# An antibody Fv against a Sphingobacterium DUF4286 family protein

The binder covers a surface of the Sphingobacterium DUF4286 family protein made up of a helical stretch, the short loop after it, the strand that follows, and a loop near the N-terminus. The binder is an antibody Fv, with residues numbered sequentially along each chain. Every structure and effect reported here comes from computation, not measurement.

Target: MYLYNISILVESPVHDTFLHWLQSEWLPSIRHDVKFLKMLDTPHEGHTYCVQLVVNSENDIRIFRDDHLVALQQYIGTHYGEKVFLFDSTMEYLSGQ

Starting design: VH: QVQLVQSGAEVKKPGSSVKVSCKASGGTFSDSALSWVRQAPGQGLEWMGGILHIFGTTNYAQKFQGRVTITADESTSTAYMELSSLRSEDTAVYYCARSRRFSFLLSPFRVWGQGTMVTVSS VL: QSVLTQPPSVSGAPGQRVTISCTGGNSKIGLKGVVHWYQQLPGAAPKLLIYGINKRASGVPDRFSGSQSGTSASLAITGLQADDEADYYCQSYDVSLEEDFFGGGTQLTVL

A model of the two together, with the target as the first chain:
């Protein structure tokens, strides 16, 4: 069982516009249960959000990337350039969870 | 404003290793990503791998997996690429290149080092 | 065996327009990522030209432009100048392979 995390770093000048689109368009389009989180206590400028999902296999992560992450990546590249950054990570649940 | 200065040219024998350095000046080292890209004479650019400094996470092109090691020393703002088991086909100019933020997904290589010629000959 | 395919060469006369294509080599998936473009003058390190599909790097004149549609990206150069004679590379991160890829490069000749 795996946790897939997407971190989204957003510069302050574009934050409100980007967040509105993310919550009104991209997040509702996802055909998986996801958690949407705001990272607190960041010491640098901008805002950091996370989109997280729990999956049974690494293949489910590949499917999620193909179905949803590519669309997010293309939208950001077209409208925001480097004012919005993406970073992902995959974690495995350890025994005794 | 950020500059990348690489170590000097090297001549190596087959089967040996080379370690190329890339020192960053200006800007913040810890919030960047650094990649190594090589170019054989008369050939195109080839991505070898990279490091996200803040997480210490490395990612290598499958072609170089097992032969390349990318490390960084934050205290000196210097990254290193070590390529082992050298062959004549590894003769190339080796570039370091920096992205501005914590992402392989969207960030271009904005700043490039001057390149380091590595010649592998018997 | 570049995942990204570029024509090996293109040419044009001064003042004309040329385009350089960049196409995903994987027939099942195509070009999926955000494309960046680099110019490499003879004997020099590559230089960022276009990033995020269509955004010009600092100091790049607006006669350079980028676009992307479906599985293909394109670099356009208008008002061609002798100093534009260089090699041009597209680059993208492939989410499925988790690797960065450069196109094979395109040599631009100004006749």

Each variant is built from the reference, meaning the best design so far, and compared with it.

## CDR-H3 with CDR-L1 and CDR-L3

Swapped into the starting design, heavy-chain R110Y is predicted to impair binding. The mutation replaces a flexible, positive CDR-H3 side chain with a neutral aromatic one. The charge may matter, but neither design can be placed reliably on the target, so no lost contact can be identified.

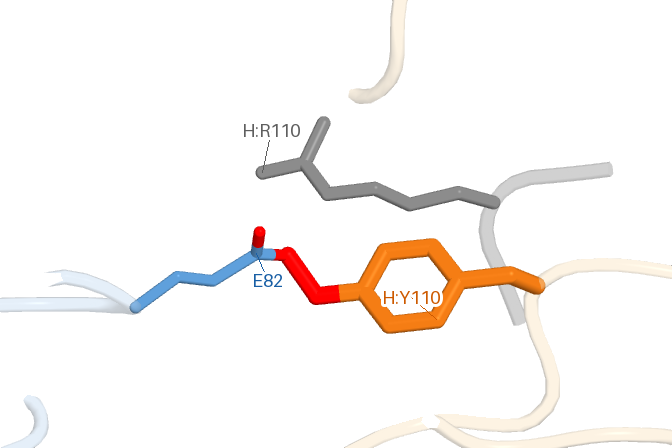
Heavy-chain R110Y beside target Glu82, with the old side chain in gray, the new one in orange and the target in blue. Each close-up shows one of several predicted models, with close polar atoms joined by dashes; the text counts only contacts that most of the models share.

Predicted binding deteriorates after heavy-chain F102N with light-chain E98D. The first mutation trades an aromatic ring in CDR-H3 for a small amide, and the second shortens an acidic side chain in CDR-L3. The pose remains uncertain, and their effects cannot be separated.

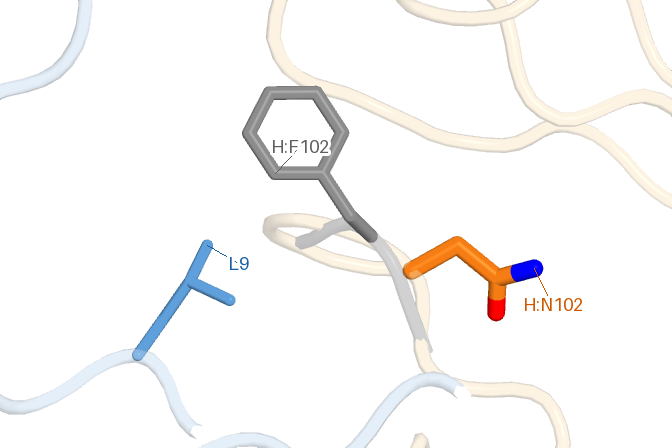
Heavy-chain F102N with target Leu9.

Heavy-chain L106R with light-chain G33E amounts to a loss for modelled binding. Both introduce charge, replacing a hydrophobic CDR-H3 residue and a CDR-L1 glycine. Charges are costly to bury without a partner, though there is no dependable pose to show whether that happens here.

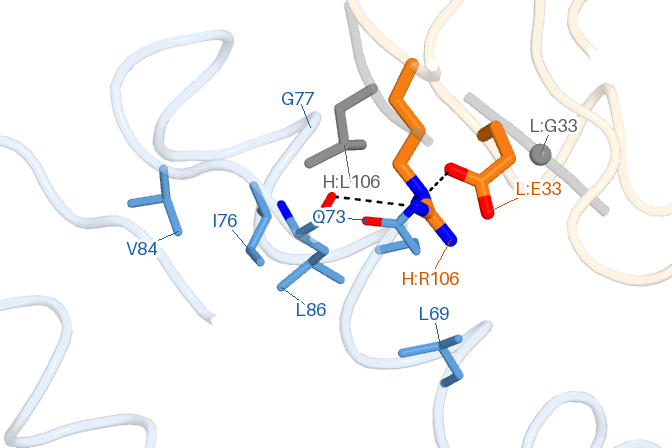
Heavy-chain L106R and light-chain G33E with target Leu69, Gln73, Ile76, Gly77, Val84 and Leu86.

The modelled interface after heavy-chain R101N and R110I is less stable. CDR-H3 gives up two positive charges, and the binder's placement is still unresolved. The result agrees with the earlier cost of replacing Arg110, although either mutation could contribute.

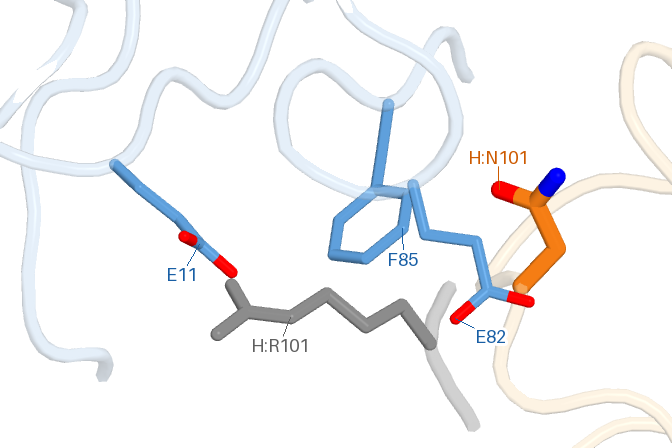
Heavy-chain R101N with target Glu11, Glu82 and Phe85.

The predicted outcome of heavy-chain L106Y is a destabilized complex. Tyrosine is bulkier and more polar than leucine. No reliable contacts explain the result, but both replacements so far are consistent with this CDR-H3 position preferring a moderately sized aliphatic side chain.

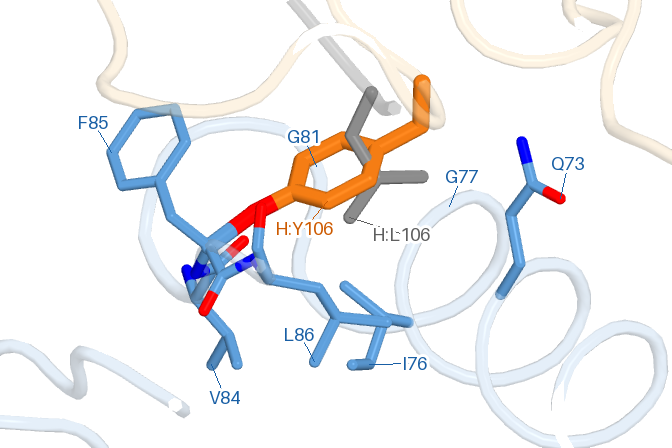
Heavy-chain L106Y among target residues including Gln73, Ile76, Val84 and Leu86.

Heavy-chain R101F is worth a look because it leaves predicted binding about the same. In this poorly placed binder, an aromatic ring can stand in for the CDR-H3 arginine, which suggests that Arg110 is the more sensitive of the pair. The mutation is not kept.

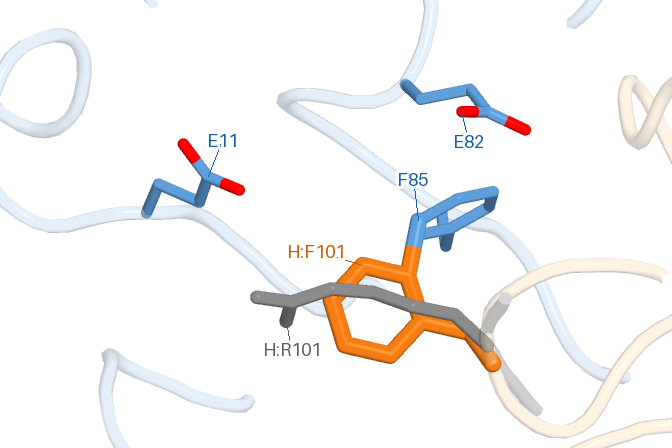
Heavy-chain R101F with target Glu11, Glu82 and Phe85.

Introduced into the reference, light-chain K32D impairs predicted binding. It reverses a CDR-L1 charge and shortens the side chain. An acidic target surface would disfavor that exchange, but without a settled pose this is only an inference. The starting design remains the reference.

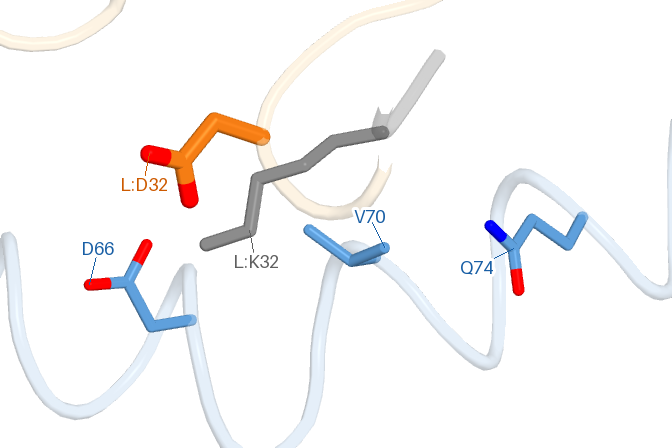
Light-chain K32D with target Asp66, Val70 and Gln74.

Predicted binding improves after heavy-chain L105I with light-chain L97V. The binder now takes a well-defined pose, with heavy-chain Ile105 in CDR-H3 resting against target Gln73 and Leu86, between the helix and the strand. Light-chain Val97 in CDR-L3 makes no consistent contact with the target.

Both mutations keep a hydrophobic side chain while moving its branch point nearer the backbone, which may steady the loops. Ile105 is the one at the interface, but neither mutation is tested alone. Both enter the reference.

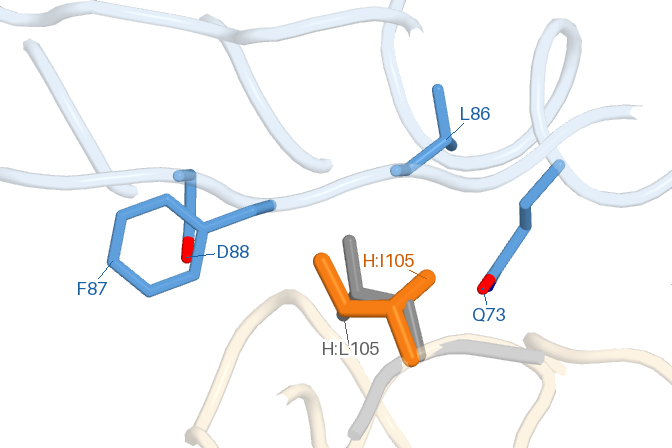
Heavy-chain L105I with target Gln73, Leu86, Phe87 and Asp88.

## CDR-L2 and CDR-L1

With light-chain K55F, the modelled interface is more stable. In the reference, this CDR-L2 lysine hydrogen-bonds to the backbone of target Gly77 and lies against Gly81. Phenylalanine gives up the hydrogen bond and covers target His79, Tyr80 and Gly81, where the helix turns into the loop. A broad ring probably suits this partly aromatic patch better than a flexible, charged chain.

Elsewhere, heavy-chain Arg100 gains a salt bridge to target Glu11 and contact with Glu82. A backbone hydrogen bond to target Gln74 passes from light-chain Leu31 to Lys32, and light-chain Val95 loses touch with target Val70. The mutation is carried forward.

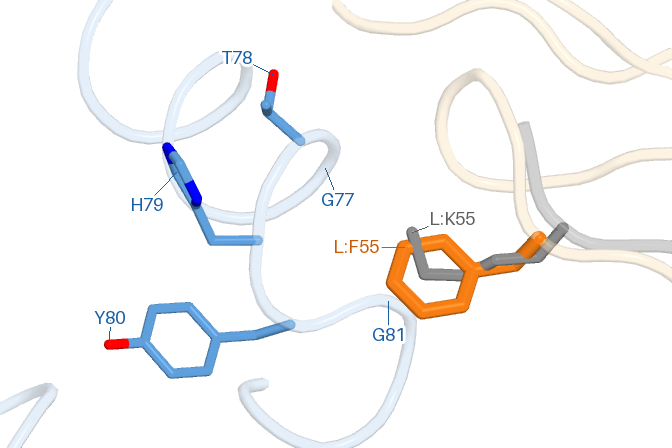
Light-chain K55F with target Gly77, Thr78, His79, Tyr80 and Gly81.

Light-chain G30E with A57P counts as a gain for predicted binding. Neither position, in CDR-L1 and CDR-L2 respectively, holds a target contact before or after, so direct contacts do not explain the gain. Light-chain Val34 does settle against target Gln73 and Gly77, while light-chain Lys32 loses its backbone hydrogen bond to target Gln74. Removing a glycine and adding a proline both restrict the backbone, so an effect on loop shape is possible. Both mutations are kept.

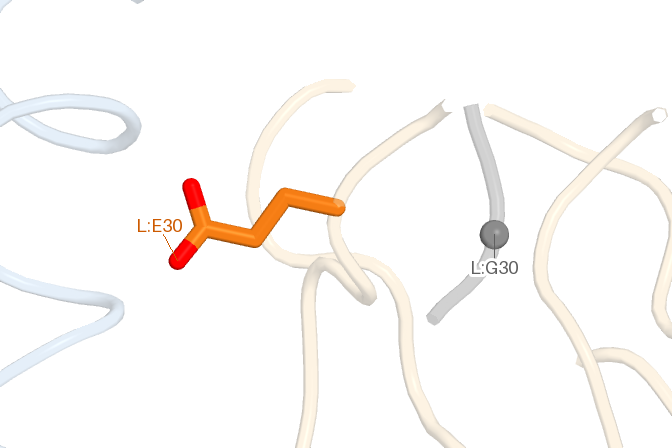
Light-chain G30E, with the old binder laid onto the new pose and no target residue near enough to draw.

## The heavy-chain loops over the strand and acidic patch

Heavy-chain T57E, T58I and F102P together stabilize the computed complex. The two CDR-H2 positions have no lasting target contact in either design. In CDR-H3, Pro102 lies against target Phe85 as Phe102 does in the reference, so that contact does not need a large aromatic ring.

Some packing is lost: heavy-chain Ser103 with target Phe87, light-chain Val34 with target Gly77, and light-chain Glu98 with target Arg65. The contacts therefore do not account for the improvement. Proline may stiffen CDR-H3 in a useful shape, but its contribution is not isolated. All three mutations join the reference.

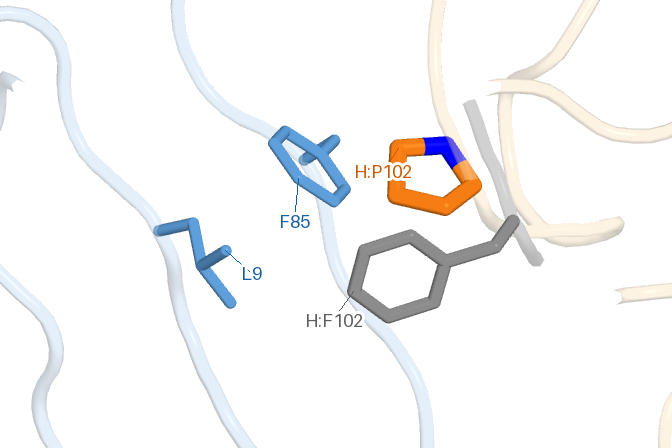
Heavy-chain F102P with target Leu9 and Phe85.

Heavy-chain R101T with R110T deserves attention because it severely impairs predicted binding. In the reference, Arg101 forms a salt bridge with target Glu11, hydrogen-bonds to the backbone of Glu82 and leans on Phe85. Arg110 lies against target Glu82 and pairs with its charge. With both arginines replaced, the binder no longer has a reliable pose.

Short, neutral threonines cannot make these salt bridges, which probably explains the loss. Every variant lacking Arg110 fares worse, whereas R101F is tolerated in the starting design, so the two arginines may not matter equally. The reference is unchanged.

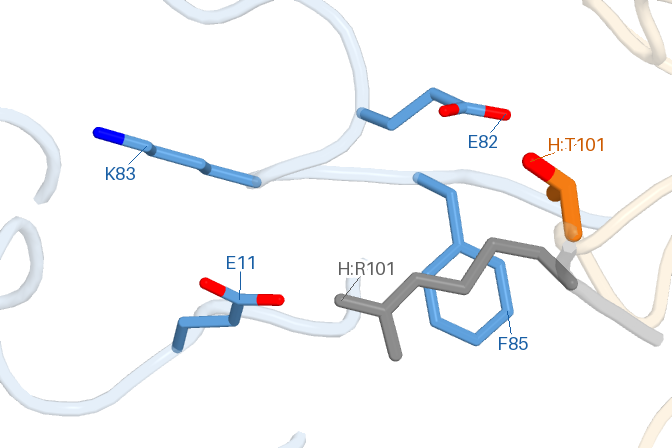
Heavy-chain R101T, laid onto the earlier design's pose, with target Glu11, Glu82, Lys83 and Phe85.

## The light-chain loops along the helix

Placed in the reference, light-chain S96V boosts predicted binding. The CDR-L3 serine only grazes target Arg65, whereas valine sits against Arg62 and Asp66. Charged residues have nonpolar carbon segments, and valine probably offers these more surface than serine does.

Light-chain Lys32 and Val95 also gain contact with target Val70. Heavy-chain Arg100 adds a salt bridge to target Glu82, while heavy-chain Ile105 parts from target Gln73. This variant becomes the reference.

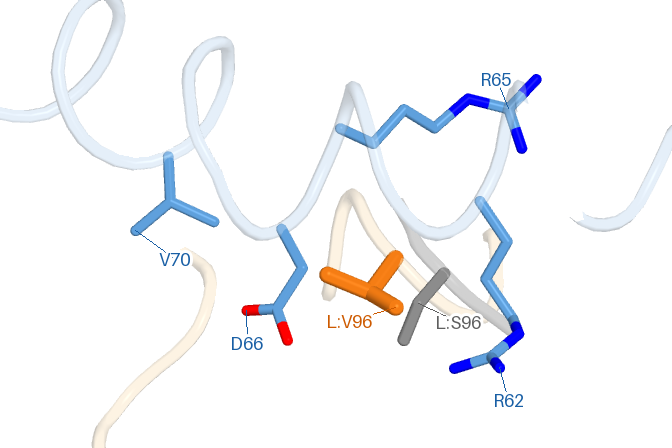
Light-chain S96V, with the old binder laid onto the new pose, beside target Arg62, Arg65, Asp66 and Val70.

Predicted binding deteriorates sharply after light-chain G33R, V34L and F55L. In CDR-L1, Gly33 brushes target Gln73 and Gln74, but arginine finds no steady partner. Val34 touches target Gln73 and Gly77, while leucine keeps only Gly77. In CDR-L2, the ring's coverage of target His79, Tyr80 and Gly81 shrinks to a glancing leucine contact with Gly77 and Gly81.

The changes reach across the interface. Salt bridges from heavy-chain Arg100 to target Glu82 and from light-chain Lys32 to target Asp66 disappear. Heavy-chain Leu52 leaves target Phe87, although heavy-chain Ile105 regains target Gln73. Both leucine replacements remain hydrophobic, which suggests that shape matters here, but Arg33 may share the blame. The variant is dropped.

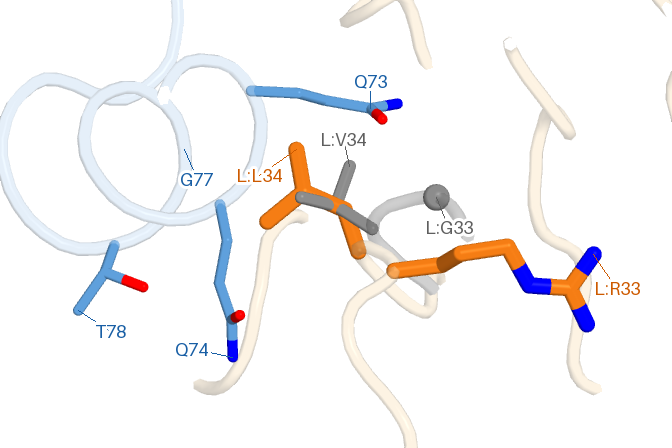
Light-chain V34L and G33R with target Gln73, Gln74, Gly77 and Thr78.

After light-chain V34Q and F55T, the modelled interface is far less stable. Gln34 keeps contact with target Gly77 but not Gln73, and the small Thr55 makes no consistent contact at all. Their neighbors also let go: light-chain Tyr51 loses target Gly81, and light-chain Ile53 loses target Gly77 and Thr78. As in the previous variant, the light chain seems to lose its fit around the end of the helix, though the two positions cannot be ranked. Neither mutation is kept.

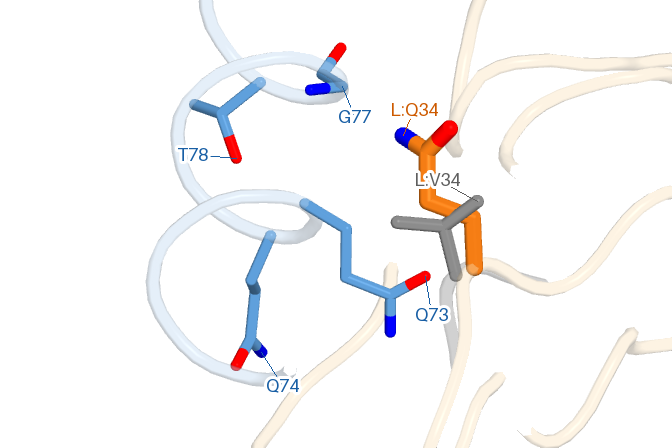
Light-chain V34Q with target Gln73, Gln74, Gly77 and Thr78.

## The whole interface

The best design carries heavy-chain T57E, T58I, F102P and L105I with light-chain G30E, K55F, A57P, S96V and L97V. It is predicted to bind far better than the starting design, and its interface is modelled with confidence.

Final design: VH: QVQLVQSGAEVKKPGSSVKVSCKASGGTFSDSALSWVRQAPGQGLEWMGGILHIFGEINYAQKFQGRVTITADESTSTAYMELSSLRSEDTAVYYCARSRRPSFILSPFRVWGQGTMVTVSS VL: QSVLTQPPSVSGAPGQRVTISCTGGNSKIELKGVVHWYQQLPGAAPKLLIYGINFRPSGVPDRFSGSQSGTSASLAITGLQADDEADYYCQSYDVVVEEDFFGGGTQLTVL

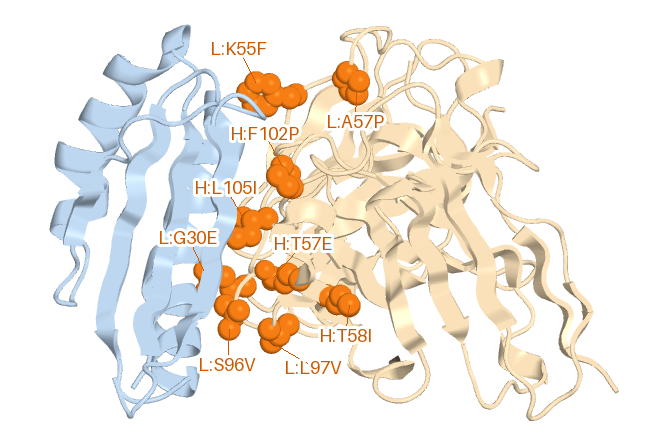
The final complex, with the target in pale blue, the binder in pale orange and the side chains that differ from the start as orange spheres.

The predictions favor long, positive side chains facing target Glu11 and Glu82, supplied by heavy-chain Arg100, Arg101 and Arg110. Of these, Arg110 has the clearest support from the variants.

Along the strand, they favor mostly nonpolar heavy-chain residues: Pro102 on target Phe85, aliphatic Ile105 and Leu106 on target Leu86, and Leu52 and Phe55 on target Phe87. Heavy-chain Ser103 adds a hydrogen bond to the strand's backbone.

Along the helix, they favor an aromatic ring at light-chain position 55 and compact valines at light-chain positions 34, 95 and 96. Single mutations support Phe55 and Val96, while the case for Val95 rests on its contacts alone. Light-chain Lys32 and Glu98 complement the charges of target Asp66 and Arg65, though Glu98 also sits near the like-charged target Asp88.

The predictions disfavor stripping the arginines from CDR-H3, putting a bulky or charged residue at heavy-chain position 106, making light-chain position 32 acidic, and replacing light-chain Val34 and Phe55 together.